The target is a YdhG-like domain-containing protein from Mycoplasmatota.

Target sequence: MNDVDLFLTELTPEAAARLSAILAHMRANHPELRDGLYYGMPAWRIGKYDFIAFSFHAAHYTLHTLDFDFLETIRARHPKAKFGKGSYRIKYQDEPASAELPMILDDLVRRMPLR

Starting antibody Fv, with heavy (HC) and light (LC) chains each numbered sequentially: VH: QVQLPESGPRLVKPSETLSLTCSVSGEPINYVQNVWTWIRQHPGKGLEWIGNIKILEDTYYSPSLKTRLTISIDTSKNQFYLRLNSATAADTAVYYCARLKIDYYALKSPRGDMGVWGQGTTVTVSS VL: DIVMTQSPLSLPVTPGEPASISCRSSQSLLDDDGDTYLDWYLQKPGQSPQLLIYLVSNRDSGVPDRFSGSGSGTYFTLKISRVEAEDVGVYYCMQRVEEIITFGQGTKVEIK

Predicted complex (target, then binder):
Amino acid sequence: MNDVDLFLTELTPEAAARLSAILAHMRANHPELRDGLYYGMPAWRIGKYDFIAFSFHAAHYTLHTLDFDFLETIRARHPKAKFGKGSYRIKYQDEPASAELPMILDDLVRRMPLR
Amino acid sequence: QVQLPESGPRLVKPSETLSLTCSVSGEPINYVQNVWTWIRQHPGKGLEWIGNIKILEDTYYSPSLKTRLTISIDTSKNQFYLRLNSATAADTAVYYCARLKIDYYALKSPRGDMGVWGQGTTVTVSS
Amino acid sequence: DIVMTQSPLSLPVTPGEPASISCRSSQSLLDDDGDTYLDWYLQKPGQSPQLLIYLVSNRDSGVPDRFSGSGSGTYFTLKISRVEAEDVGVYYCMQRVEEIITFGQGTKVEIK
Repeated sequence: MNDVDLFLTELTPEAAARLSAILAHMRANHPELRDGLYYGMPAWRIGKYDFIAFSFHAAHYTLHTLDFDFLETIRARHPKAKFGKGSYRIKYQDEPASAELPMILDDLVRRMPLR
Repeated sequence: QVQLPESGPRLVKPSETLSLTCSVSGEPINYVQNVWTWIRQHPGKGLEWIGNIKILEDTYYSPSLKTRLTISIDTSKNQFYLRLNSATAADTAVYYCARLKIDYYALKSPRGDMGVWGQGTTVTVSS
Repeated sequence: DIVMTQSPLSLPVTPGEPASISCRSSQSLLDDDGDTYLDWYLQKPGQSPQLLIYLVSNRDSGVPDRFSGSGSGTYFTLKISRVEAEDVGVYYCMQRVEEIITFGQGTKVEIK
């Protein structure tokens, strides 16, 4: 049981369901990326600046990335969503946004400088 | 228990830079949910927010101070810093570091200690 | 910037009597997460501010139950059901819904 599996046990049920789905997708489709903790968050990274991470809050969870150009493509599709400099907030009640996440993760991984 | 002692020179000459350090103990400074804050209080006056810093995010400054203000973080020392350039007598105040905002993390056992303050340090700007 | 306006600015009180302080914001403090990011602080003479109430109505650990907070949207109230001598000091409301944190002007509570 790795650090992210332990982290999962500490979450509220709603947040745990979202992280479980993300873990299932990433482990099945991107097994070359190991999940771990980075900045206190579940993350997939290959370097200091090349990572995908998630934080979990009361009413939303947040995608973190330093791929700012990619975040702008999400902003163009979701102009009413909340964004930080390197973050995209997904409300738990926004089922369509959560359903889009596997595609977003695949796109982010394809953009990483993997090999 | 989180503690936030402030340190730095207590007397600053006009036109010089006011520099303070907040030393964080009891938790890692680089947790993404924590927003680290500087506040000041002029003699006999209320609280004035100076700015926030958060790991991986933008730093936010009070509009009235923004042109003179730098807040920075050193995760290896577990410290964050205040620099206020071109000090004047109007910058004489008690300076606090604090964690006034925490992005609520969805935990089964939620954290307490939402508002944690240092003890404050008095800085006088005088010839 | 969200402007926070407290009333009254000075509140002389008699021990044993109730007291009430209001705080008005220039815009809603309700965030998209469903929480309202309004806190109350007390600064006792010669001390750092201490948290009393977070998210409108939640008492911080160790805060006596004579303190209560209420309100929504843009209008909030801190009540002390039975004032004690140790309750003197300056009370501040504070918003943290935005990136820029804003305090009210403070309400000085003192014994008559």

All structures and binding changes described here are computational predictions, not measurements.

## Mutant 1: HC 105, LC 33

Swapping Y to F at HC position 105 and D to E at LC position 33 is predicted to impair binding. HC Y105 rests against target F7 and S55, while LC D33 grazes target A59 and H60. The mutant cannot be placed reliably, leaving it unclear whether the missing hydroxyl or the longer acid is responsible.

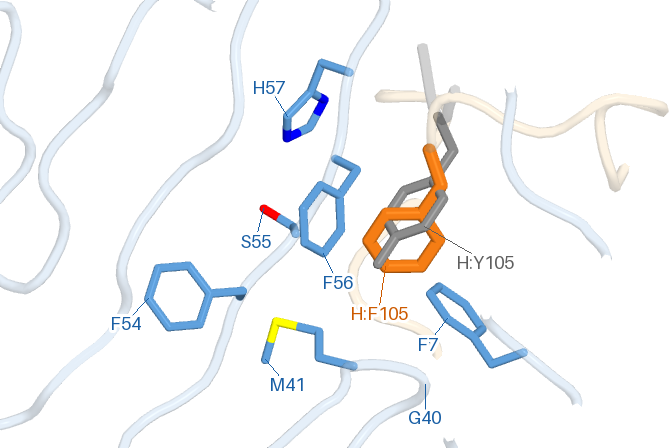
HC Y to F at position 105 near target F7 and S55, with the old side chain gray, the new one orange and target residues blue. Throughout, dashed lines are the polar contacts of just the one model drawn; the description keeps to bonds found in a majority of the models.

## Mutant 2: HC 103

With D to F at HC position 103, the modelled interface deteriorates sharply. The aspartate, in CDR-H3, only brushes target H57, and the mutant's pose is uncertain. The loop as it stands may not accommodate a ring here.

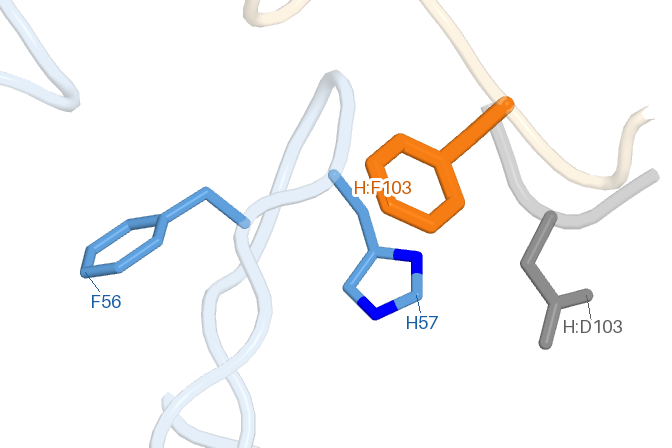
HC D to F at position 103, with target F56 and H57.

## Mutant 3: HC 30

The swap N to D at HC position 30 is predicted to bind much more weakly. This CDR-H1 asparagine lies against target Y39. No dependable pose emerges, but aspartate is similar in size, so a charge beside the aromatic ring is a plausible cause.

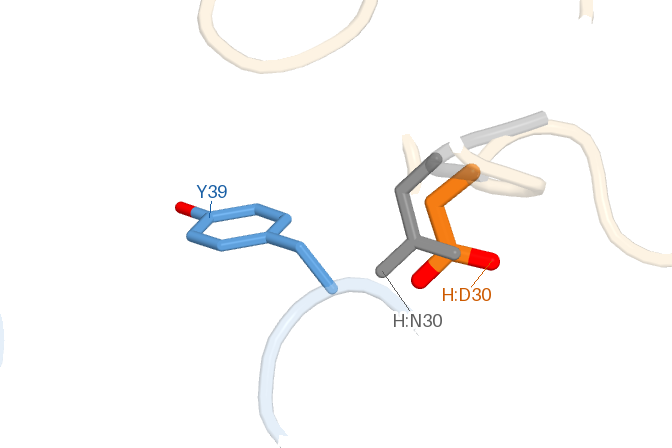
HC N to D at position 30, overlaid on the earlier pose beside target Y39.

## Mutant 4: HC 56

Changing L to P at HC position 56 comes out behind in the prediction. Leucine gives CDR-H2 hydrophobic contact with target Y39 and F51. Proline has less reach and constrains the backbone, either of which could explain why the mutant finds no clear pose.

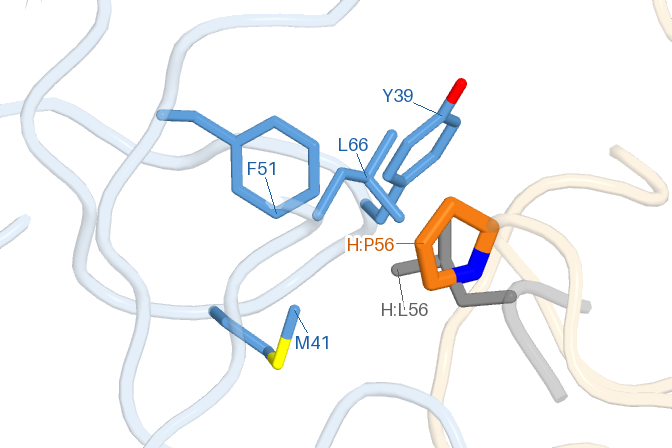
HC L to P at position 56, near target Y39 and F51.

## Mutant 5: HC 107

The modelled interaction gets far weaker with L to R at HC position 107. The CDR-H3 leucine leans on target E10. Arginine might seem a natural partner for that acid, yet the complex becomes uncertain, suggesting that the existing contact relies on nonpolar packing.

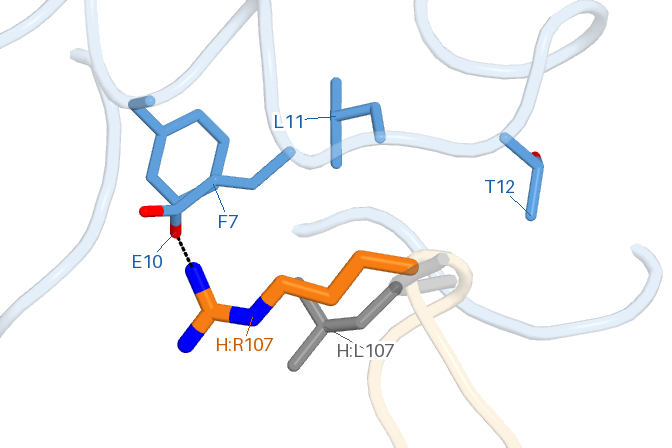
HC L to R at position 107, with target F7, E10 and L11.

## Mutant 6: HC 57

Swapping E to G at HC position 57 is predicted to impair binding severely. The CDR-H2 glutamate hydrogen-bonds to target S87. Glycine has no side chain to do so and may also loosen the loop, and the mutant's placement is unresolved.

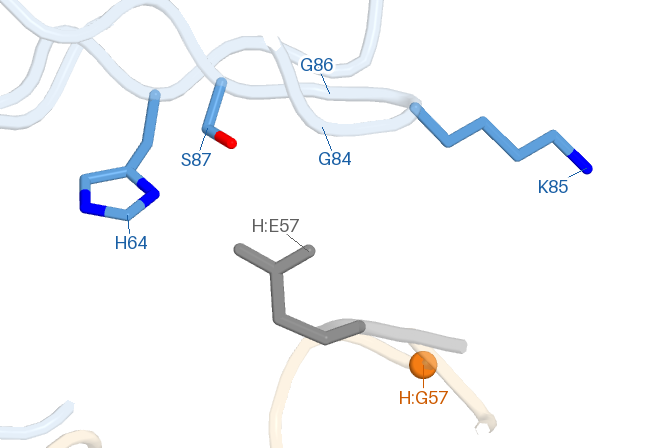
HC E to G at position 57, with target G84, K85 and S87.

## Mutant 7: HC 32 and 58

With V to M at HC position 32 and D to E at HC position 58, the modelled interface deteriorates. Like valine, methionine makes a backbone hydrogen bond with target Y39 and touches target M41. HC E58 still lies along target K85 but lacks the aspartate's salt bridge, and HC E57 loses its bond to target S87. These polar losses probably matter, though the swaps are not tested separately.

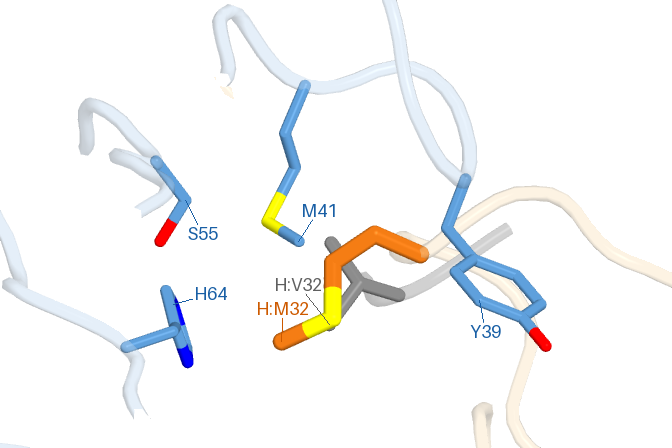
HC V to M at position 32, near target Y39 and M41.

## Mutant 8: HC 55, LC 32

The pairing of I to Q at HC position 55 with D to L at LC position 32 comes out far behind in the prediction. HC I55 sits against target Y39, and LC D32 forms a salt bridge with target K82. One swap makes a hydrophobic contact polar, and the other removes a complementary charge. Either could be costly, and no reliable pose distinguishes them. The starting design remains the running best.

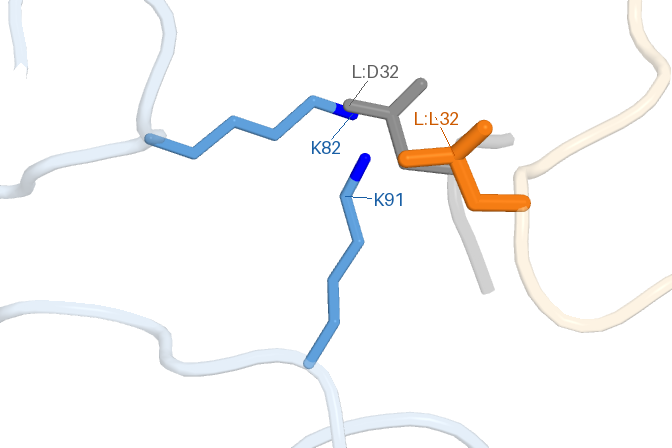
LC D to L at position 32, with target K82 and K91.

## Mutant 9: HC 33 and 103–105

This mutant combines HC swaps Q to E at position 33, D to F at 103, Y to P at 104 and Y to E at 105, and is predicted to bind more tightly. HC E33 reaches target H57, where glutamine had no stable contact. HC F103 packs against target H57, H60 and R89, extending well beyond the aspartate's light touch.

The backbone hydrogen bond at HC 104 shifts from target H57 to A58. HC E105 gives up the tyrosine's packing on target F7 and S55 and only skims F56, H57 and A58, while HC V32 loses its backbone bond with target Y39. Since HC F103 alone fared badly, its fit presumably depends on the accompanying swaps. All four carry forward in the running best.

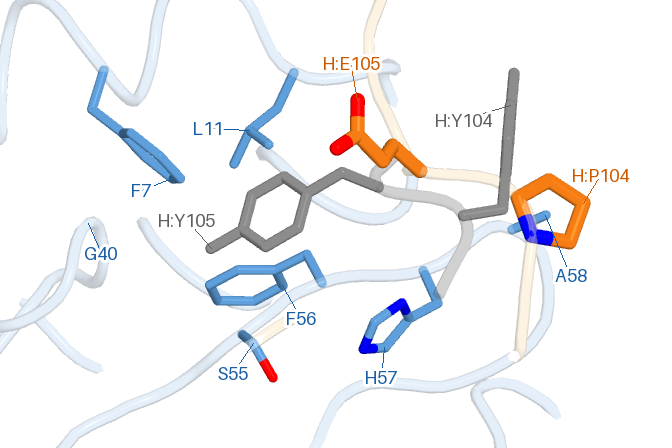
HC Y to E at position 105 and Y to P at position 104, with target F7, S55, H57 and A58.

## Mutant 10: LC 100

The modelled interaction gets stronger with I to P at LC position 100. Neither residue at this CDR-L3 site has lasting contact with the target, so the effect is probably indirect, perhaps through loop shape. HC V32 recovers its backbone bond with target Y39, HC E57 settles against target G84, and LC D31 replaces LC D33 in a salt bridge with target R89. HC A106 loses its backbone bond with target F56. The proline is kept.

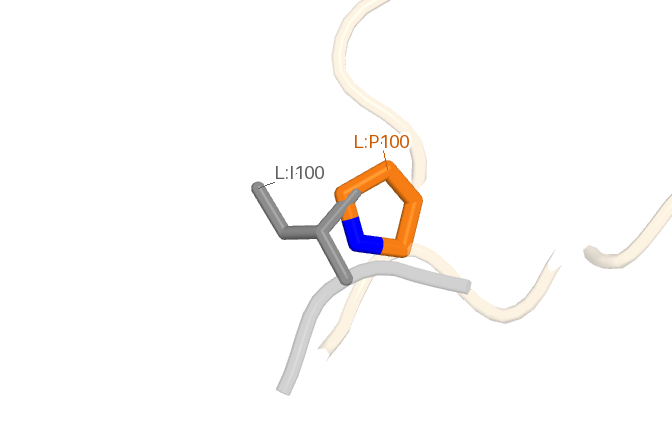
LC I to P at position 100, with no target residue near enough to draw.

## Mutant 11: HC 109, LC 34

Swapping S to E at HC position 109 and G to E at LC position 34 is predicted to improve binding. HC 109 makes no persistent target contact before or after. In CDR-L1, glycine also made none, but LC E34 lies against target A59, H60 and K91 and hydrogen-bonds to H60. An acid suits this histidine- and lysine-bearing patch, although its contribution is not isolated. Both swaps join the running best.

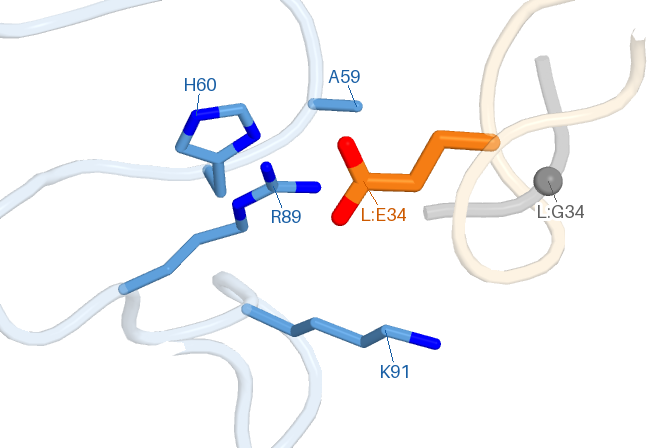
LC G to E at position 34, with target A59, H60 and K91.

## Mutant 12: HC 56, 57 and 105, LC 32

With HC swaps L to F at position 56, E to Y at 57 and E to Q at 105, plus D to S at LC position 32, the modelled interface deteriorates greatly. HC F56 keeps target F51 but loses Y39. HC Y57 abandons the glutamate's contact with target G84 and its hydrogen bonds to the K85 backbone and S87. HC 105 stays peripheral.

LC S32 merely grazes target K82 and K91, whereas aspartate packed on both, formed salt bridges with R89 and K91, and bonded to K91 through the backbone. HC P104 also stops packing on target A58. Regained links from HC A106 to target F56 and from LC D33 to target R89 apparently cannot compensate.

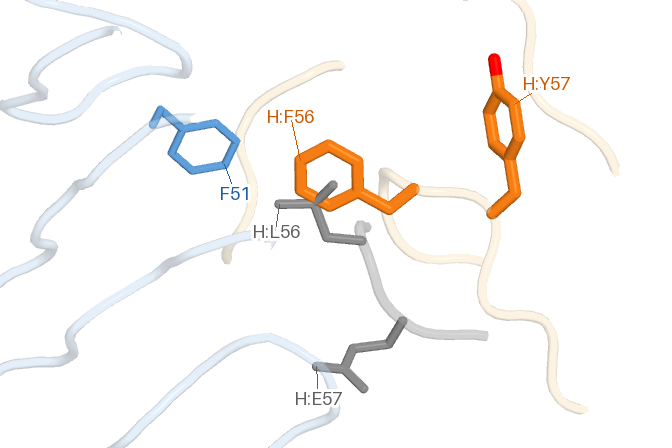
HC L to F at position 56 and E to Y at position 57 near target F51, with the old binder overlaid on the new pose.

## Mutant 13: HC 107

The swap L to F at HC position 107 is predicted to bind more weakly than the running best. Phenylalanine retains the contact with target E10 and adds F7 and L11, so the contacts do not explain the decline. Together with the arginine mutant, this suggests a limited tolerance for larger side chains.

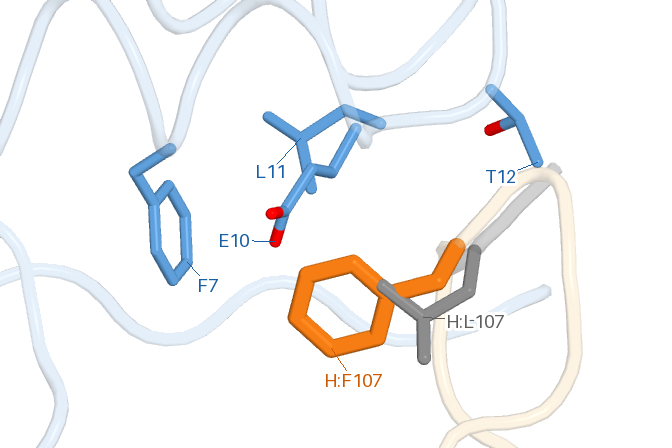
HC L to F at position 107, with target F7, E10 and L11.

## Mutant 14: HC 57

Changing E to S at HC position 57 makes the modelled interaction much weaker, and the pose becomes uncertain. Serine can hydrogen-bond but is probably too short to reach the target K85 backbone and S87. Given the glycine and tyrosine mutants, glutamate's length and carboxylate may both matter.

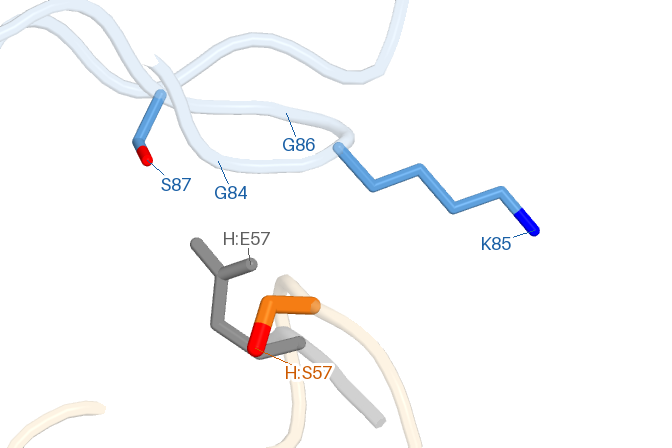
HC E to S at position 57, with target G84, K85 and S87.

## Mutant 15: HC 57, 103 and 104, LC 33

Combining HC swaps E to S at position 57, F to L at 103 and P to D at 104 with D to L at LC position 33 comes out far behind in the prediction. No trustworthy pose results. The swaps disturb HC F103 against target H57, H60 and R89, HC P104 against target A58, and LC D33's faint contact with target K91. HC S57 is very damaging alone, so little can be inferred about the others.

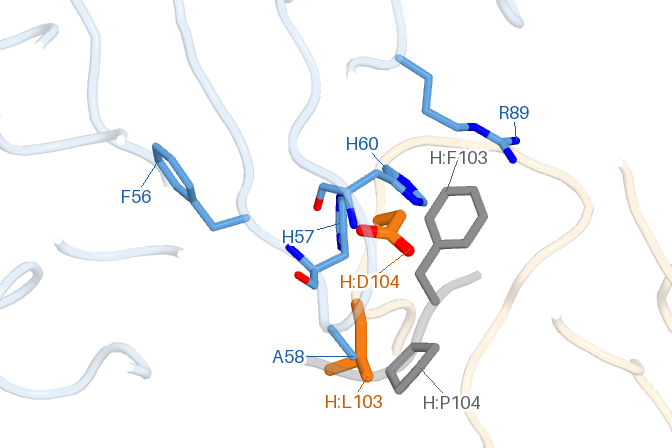
HC F to L at position 103 and P to D at position 104, overlaid on the earlier pose near target H57, A58, H60 and R89.

## Mutant 16: HC 103

On its own, F to L at HC position 103 is predicted to impair binding. Leucine keeps target H57 but loses H60 and R89, suggesting that the flat ring spans these side chains better. HC E33 gains hydrogen bonds to target S55 and H57, and HC A106 regains its bond with target F56. However, HC E57 loses target G84 and S87, and HC P104 loses its backbone bond with target A58.

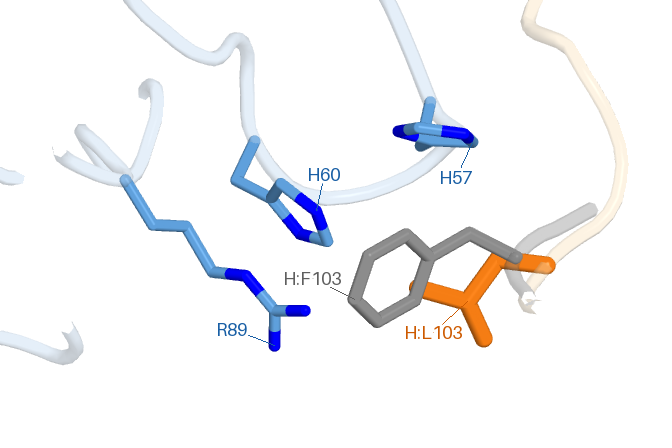
HC F to L at position 103, with target H57, H60 and R89.

## Final design and target preferences

Mutant 11 is the best overall. It has a confidently modelled interface and is predicted to bind much more tightly than the starting design. It carries HC E33, F103, P104, E105 and E109, and LC E34 and P100.

Final sequence: VH: QVQLPESGPRLVKPSETLSLTCSVSGEPINYVENVWTWIRQHPGKGLEWIGNIKILEDTYYSPSLKTRLTISIDTSKNQFYLRLNSATAADTAVYYCARLKIFPEALKEPRGDMGVWGQGTTVTVSS VL: DIVMTQSPLSLPVTPGEPASISCRSSQSLLDDDEDTYLDWYLQKPGQSPQLLIYLVSNRDSGVPDRFSGSGSGTYFTLKISRVEAEDVGVYYCMQRVEEPITFGQGTKVEIK

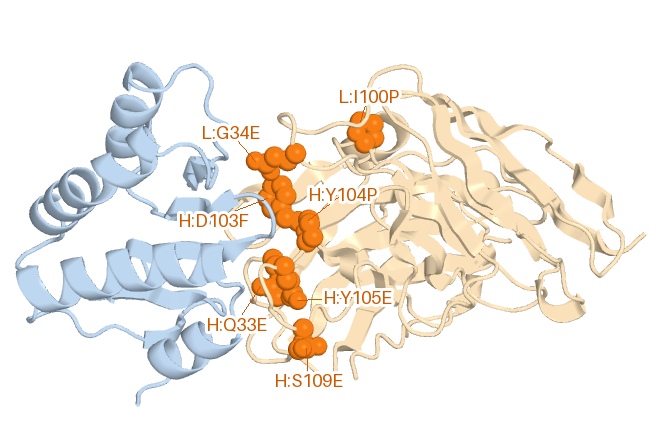
The final complex, with the target pale blue, the binder pale orange and side chains that differ from the start as orange spheres.

The predictions favor acids facing the target's basic and polar surfaces: LC D31, D32 and E34 toward target R89, K91 and H60, and HC E57 and D58 toward target K85 and S87. Around target Y39, M41 and F51, they favor neutral HC N30 and aliphatic HC V32, I55 and L56.

In CDR-H3, they favor an aromatic HC F103 across target H57, H60 and R89, provided it comes with the accompanying swaps, including HC P104 against target A58. HC A106, L107 and K108 hold target T9 to T12 through packing and backbone hydrogen bonds, and LC P100 appears to help indirectly.

The predictions disfavor replacing HC E57, adding a negative charge at HC 30, proline at HC 56 and enlarging HC L107. Mutants that neutralize LC D32 also fare poorly, though always alongside other swaps.